# Side-chain changes in a minibinder for a flavodoxin-like protein

The target, a flavodoxin-like domain-containing protein from the Terrabacteria group: MTGNDEEIAKIVTRELEKNKVDTQIQEMEFVDADEFNDLDILVVASYTYDDGEVPDGAMDLYEDLTEAKFPNLVYGVCGSGDTFYEDFCSAVDNFGDKLSNTGAREGAKSVKIELFPEDKDVERLIQFTNDILASANRN

The starting binder, 80 residues long: LRAMVARLNFDYYRAFYRLLGGDEELSERFRILLRAFFKTGDEAILRQLRAMLTSEEARELLEDVVRRFEESQAAKAARR

Structure prediction before any mutation:
């Protein structure tokens, strides 16, 4: 369980770097929304656990997005969850909604992964990343 | 192009909640201070955080979080 979204993030980062994108990977707890003003692309990878609420570790960033405006940002949201729970990967949907309200453009359909990413999930994350990149390159 | 991948892999706030015995009031105070430390790097706040922890496991986790935070700050500074 632990490490799922780290692996998801590494897969996305590797693909961006293969395409020569200047990419940083960061712990969500350490990130301020102000940092997004200097980005072309943001990928959020958040797990969903228990009752489908946004995790406590993501809550500060999530709330900071409420008033934020990023009209030139392209984003994608992904993350892991457990299909045992009714609200599978709802944090992914919640972050997508928040980011859309900033004026940012969704570059790819979100990717929801059950637990640790397997081979098919890797292929999905690669396509997700390339869709985001294509969107960013269109202006 | 410049990108960030911001991920939540290990929810430090939830981990500290459990290590503080599920005490809602204590855990909320810890979370507020930890957030303030991430925003400021203030050593006085870190000293308060350390003083709130009584278990060795909680103390080890805090020191790991501090190391990771310092690495993050160094990486961000290097990109400027």

The site is largely acidic. Binder residues 2–8 form a strand that pairs with target segments 22–28 and 40–45, while the binder's helices lie against target F30 and the region around D56 and D60.

All structures are predicted, and the binding outcomes are computed from their interfaces, not measured. Each mutant is built on and compared with the current lead, initially the starting binder.

## F10W and D11F

In the binder's loop, F10 grazes target E29, and D11 hydrogen-bonds to the backbone of target D56 and G57. In the prediction, the pair appears to impair binding and is dropped. W10 still only grazes E29, and F11 merely brushes target M1, so hydrogen bonds seem to be traded for very little packing.

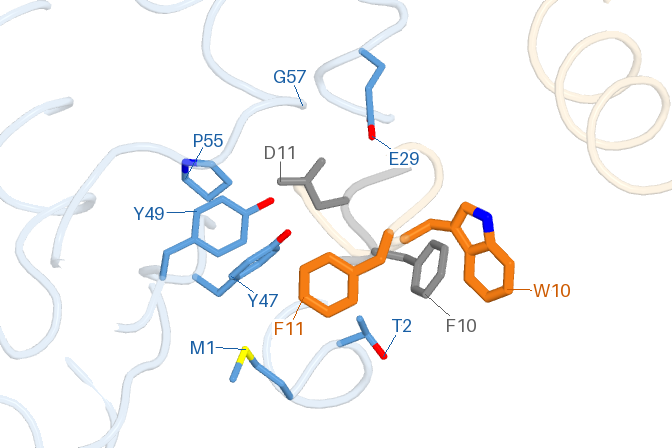
D11F and F10W near target M1, E29 and G57, with old side chains gray, new ones orange and target residues blue. These views use one predicted model apiece and draw its polar contacts as dashes; the text goes by what most predictions agree on, which may be fewer bonds.

## R31L and K76Y

On the binder's helices, R31 forms a salt bridge with target D60, and K76 with E35. This mutant's predicted interaction loses strength, so the current lead stays. L31 makes no lasting contact and Y76 only skims target Q24, suggesting that the lost bridges go uncompensated.

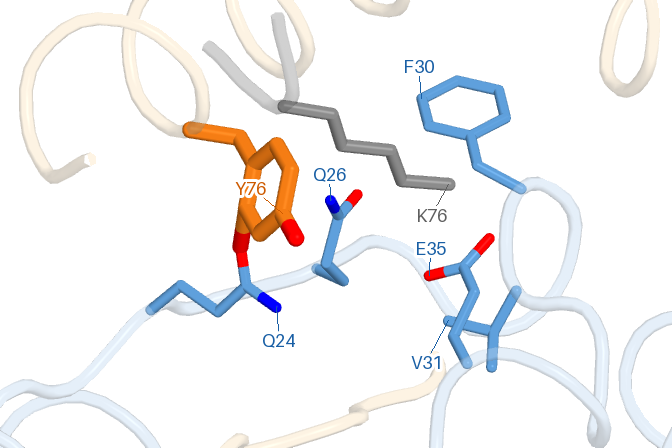
K76Y near target Q24, F30 and E35.

## R2P and A3L

Early in the binder's strand, R2 forms a salt bridge with target D22, and A3 touches T23 and I41. For predicted binding, the pair is inconsequential and is not kept. P2 retains backbone bonds to target D40 and I41, while L3 reaches L16 and V21. Added hydrophobic contact may offset the lost bridge.

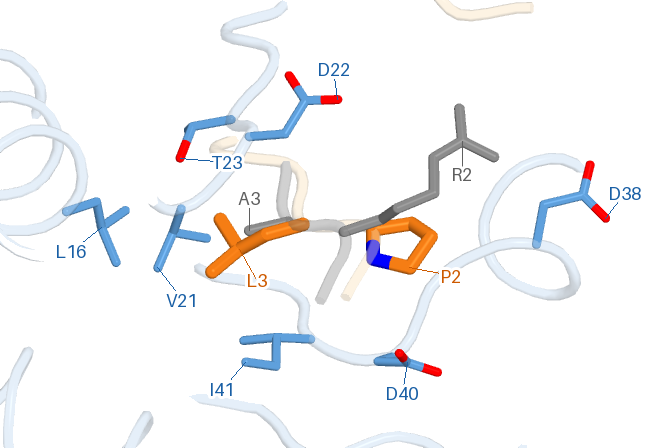
A3L and R2P near target L16, V21, D22 and I41.

## V5I and N9G

Binder V5, in the strand, touches target A9, I25 and V43, and loop residue N9 touches E6. Modelled engagement likely remains steady, and neither change is retained. I5 adds target V12 and the G9 backbone bonds to Y47, but binder R7 loses contacts, perhaps cancelling these gains.

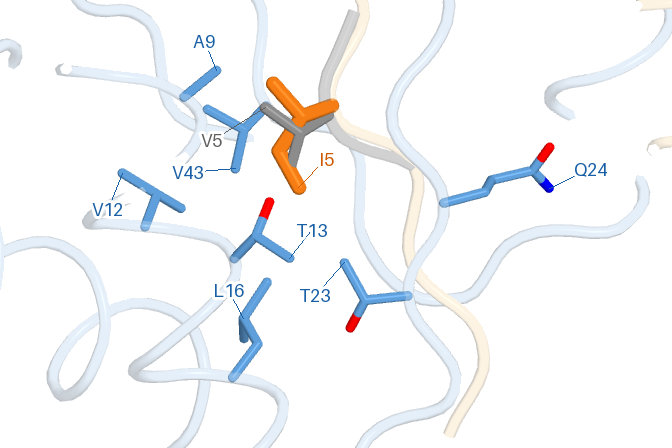
V5I near target A9, V12 and V43.

## R7Y

Binder strand residue R7 lies against target A9 and I25 and forms a salt bridge with E6. The mutant probably binds better, by prediction, and becomes the current lead. Y7 hydrogen-bonds to E6, adds target D5 and preserves the strand pairing. Arginine may suit this partly nonpolar spot poorly despite its salt bridge.

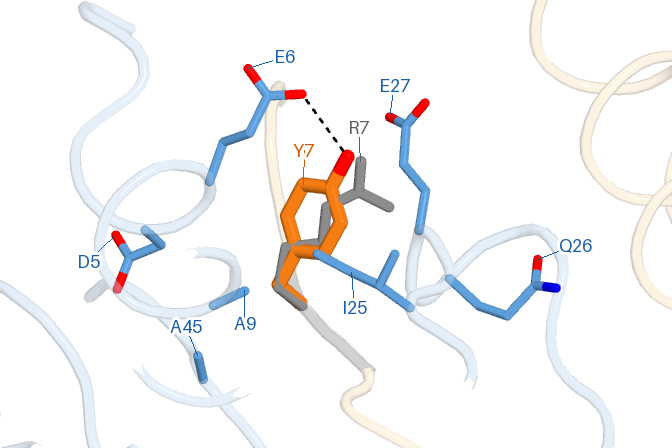
R7Y near target D5, E6, A9 and I25.

## F69H

F69, in the binder's last helix, rests on target F30. The change is likely a wash for predicted binding, and F69 stays. H69 also meets F30, so either ring seems adequate.

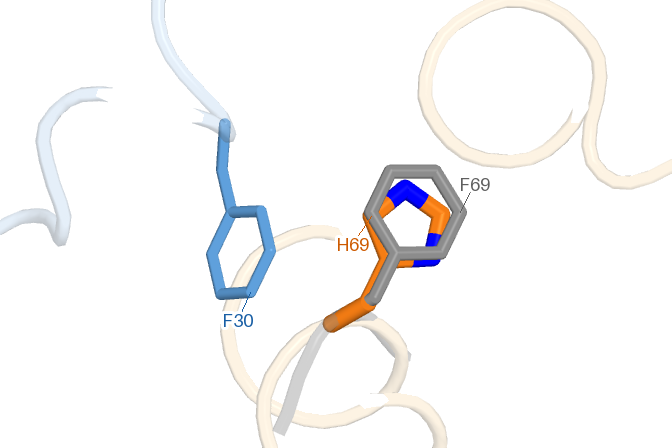
F69H beside target F30.

## R79K

Near the binder's C terminus, R79 touches target Q24. The change appears to have no effect on computed binding and is set aside. K79 forms a salt bridge with target D22, as arginine does in the starting model, so the two may be interchangeable.

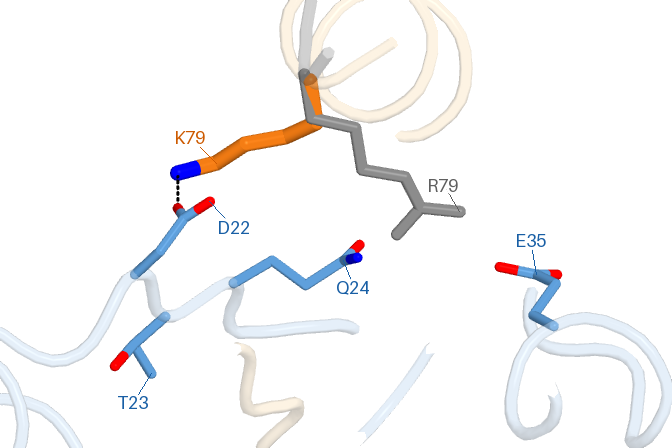
R79K near target D22 and Q24.

## Y7H and R68F

Binder Y7 hydrogen-bonds to target E6, and helical R68 forms a salt bridge with E27. The predicted interaction weakens, and both changes are discarded. H7 covers less of the target and loses the E6 bond, while F68 touches target F30 but cannot pair with E27. Either change could be responsible.

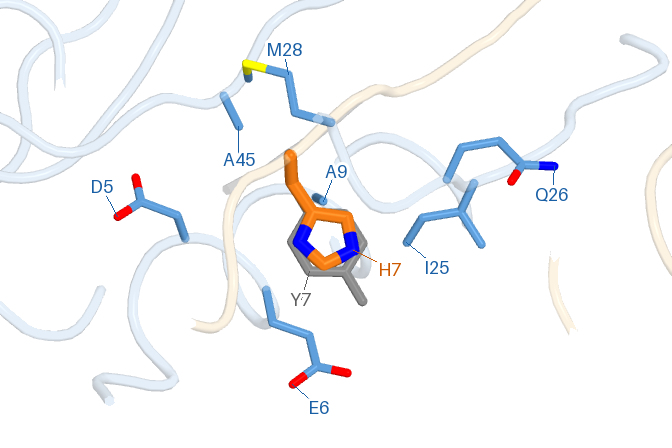
Y7H near target E6, A9 and I25.

## D11M and K39N

In the current lead, D11 makes a backbone hydrogen bond to target Y47, and helical K39 pairs with D64. For predicted binding, the changes are harmful and are rejected. M11 lies against target Y47 and Y49, while N39 hardly reaches D60. The new packing may not repay the lost polar bonds.

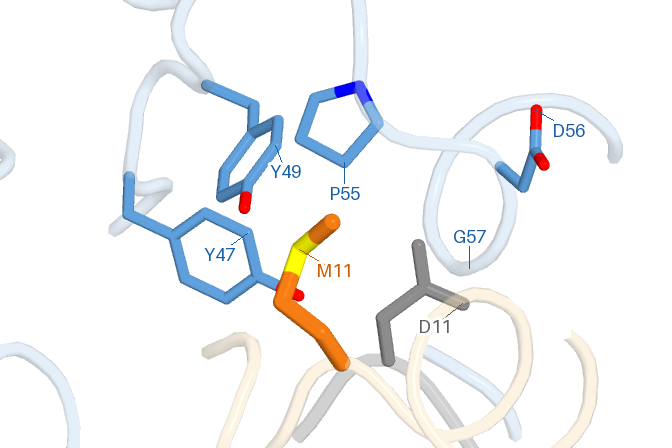
D11M near target Y47 and Y49.

## Y13R

Y13, in the binder's first helix, covers target D56 and G57. Modelled engagement likely fades, so Y13 stays. R13 gains a salt bridge with target D60 but leaves G57, and binder D11 loses its bond to target Y47. Shape may matter more than charge here.

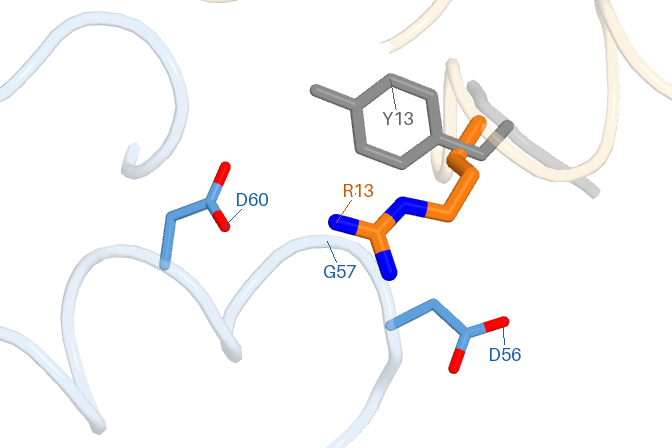
Y13R near target D56, G57 and D60.

## Y7D

Binder Y7 contacts a broad target patch including D5, E6, A9 and I25. The mutant is predicted to bind about equally and is not adopted. D7 keeps only the backbone pairing and contact with target A9. The contacts do not explain this tolerance, which hints that R7Y owes more to removing arginine than to adding a ring.

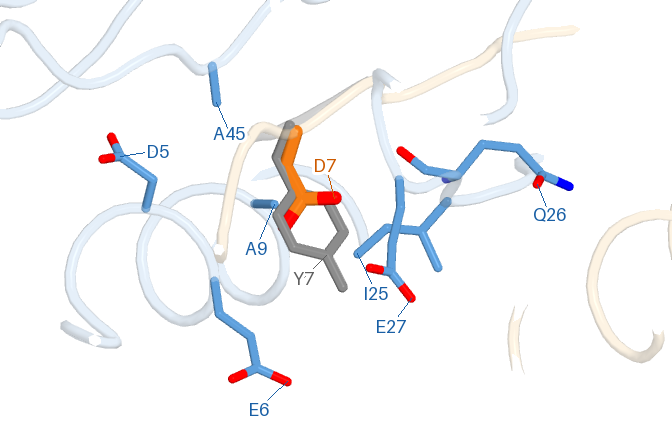
Y7D near target E6, A9 and I25.

## R14I

R14, in the binder's first helix, leans on target Y49. Predicted binding makes this a likely wash, and R14 remains. I14 also touches Y49, suggesting that this contact needs no charge.

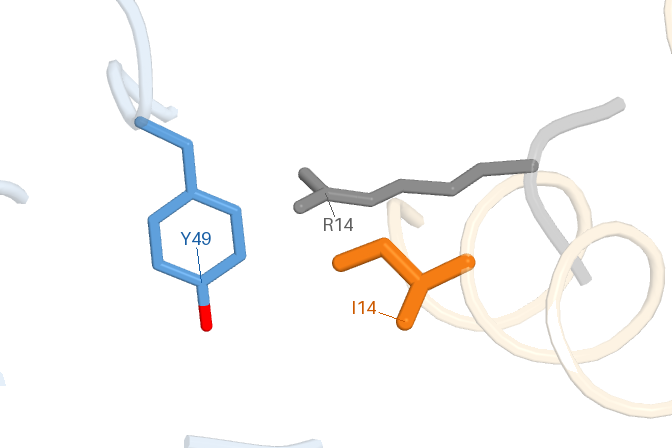
R14I beside target Y49.

## M4A and S72L

Binder strand residue M4 nestles among target V31, F36, L39 and L42, and helical S72 hydrogen-bonds to Q26. The pair appears to impair computed binding and is dropped. The A4 side chain reaches only F36, and L72 touches target E27 and F30 without bonding to Q26. The emptied hydrophobic pocket, the missing bond or both could account for this.

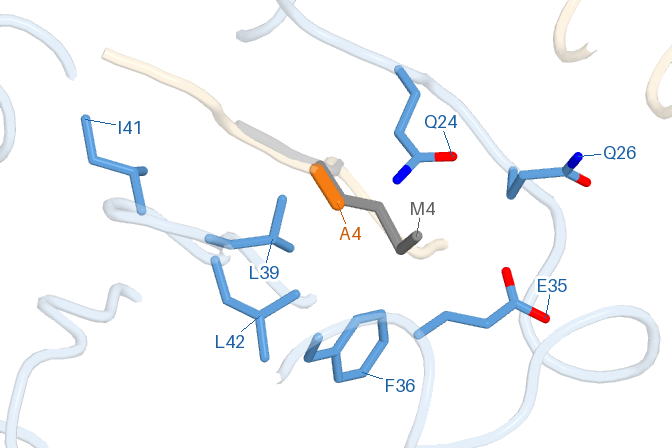
M4A near target F36, L39 and L42.

## V5I and R31Y

In the current lead, V5 touches target A9, T13 and V43, while R31 has no persistent partner. The predicted interaction gains strength, and this mutant becomes the current lead. I5 adds target V12. Y31 rests on target D56 and hydrogen-bonds to E29 and the G57 backbone. Since V5I with N9G gives no gain, the tyrosine is a plausible contributor, but neither change is tested alone.

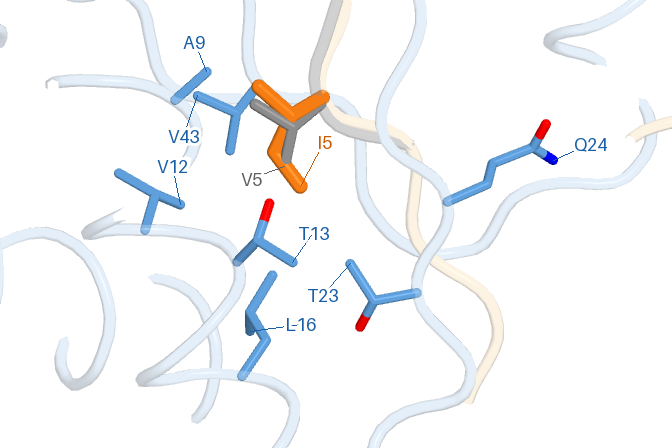
V5I near target A9, V12, T13 and V43.

## K39R and R79W

Binder K39 and R79 now form salt bridges with target D60 and D22, respectively. For predicted binding, the changes are inconsequential and are left out. R39 adds bridges to target D32 and D64, while W79 hydrogen-bonds to D22 and reaches L39. These gains may merely balance the lost D22 bridge and reduced strand packing.

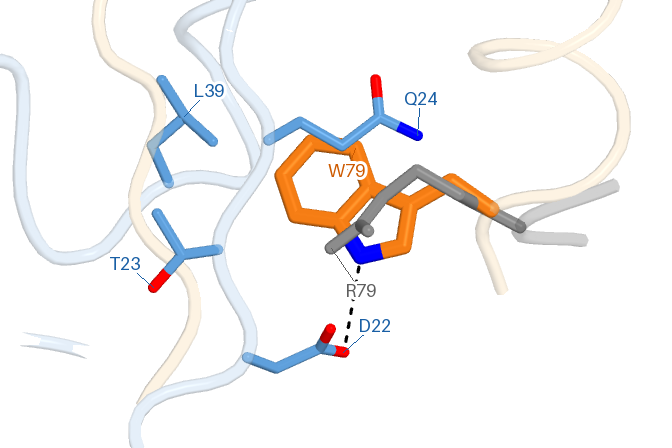
R79W near target D22, T23, Q24 and L39.

## F69W and R79W

Binder F69 touches target F30, and R79 pairs with D22. Modelled engagement likely holds steady, so the current lead stands. W69 stays on F30, and W79 again meets target D22, Q24 and L39. Larger rings seem to offer little here.

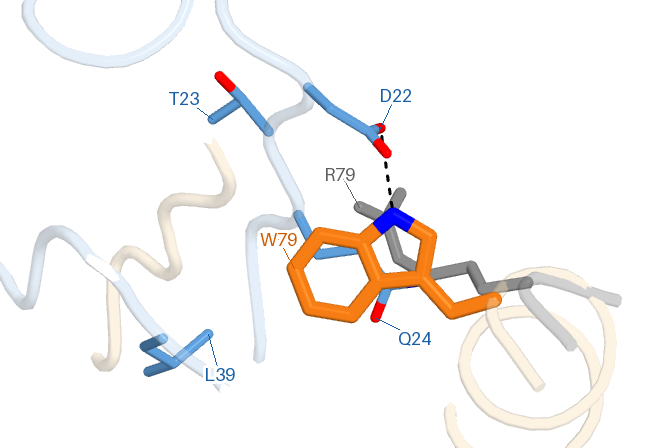
R79W near target D22, Q24 and L39.

## The design with V5I, R7Y and R31Y

The best design carries these three changes and is predicted to bind far better than the start, with a confidently modelled interface.

Its sequence: LRAMIAYLNFDYYRAFYRLLGGDEELSERFYILLRAFFKTGDEAILRQLRAMLTSEEARELLEDVVRRFEESQAAKAARR

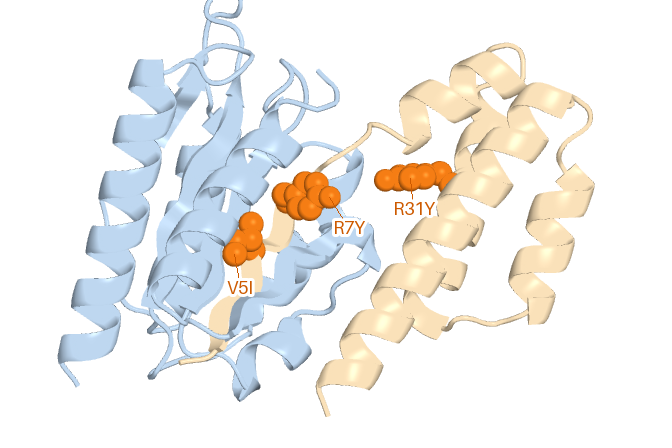
The final complex, with the target pale blue, the binder pale orange and the side chains changed by V5I, R7Y and R31Y as orange spheres.

## What this target wants from a binder

The predictions favor a binder strand paired with the target along both edges, with hydrophobic side chains at M4, I5 and L8. At binder position 7 they prefer tyrosine to arginine, although aspartate does about as well as tyrosine.

On the helices, the favored design has Y31 hydrogen-bonding to target E29 and G57, S72 bonding to Q26, and rings at 38 and 69 against F30. Binder R35, K39, R68 and K76 supply positive partners for the target's acids. Positions 14, 69 and 79 tolerate the alternatives tried.

The predictions disfavor arginine at 7 or 13, so positive charge needs careful placement even on this acidic site. They also caution against shrinking M4 or replacing D11, R68, S72 or K76 with hydrophobic or aromatic residues, though that evidence comes only from paired changes.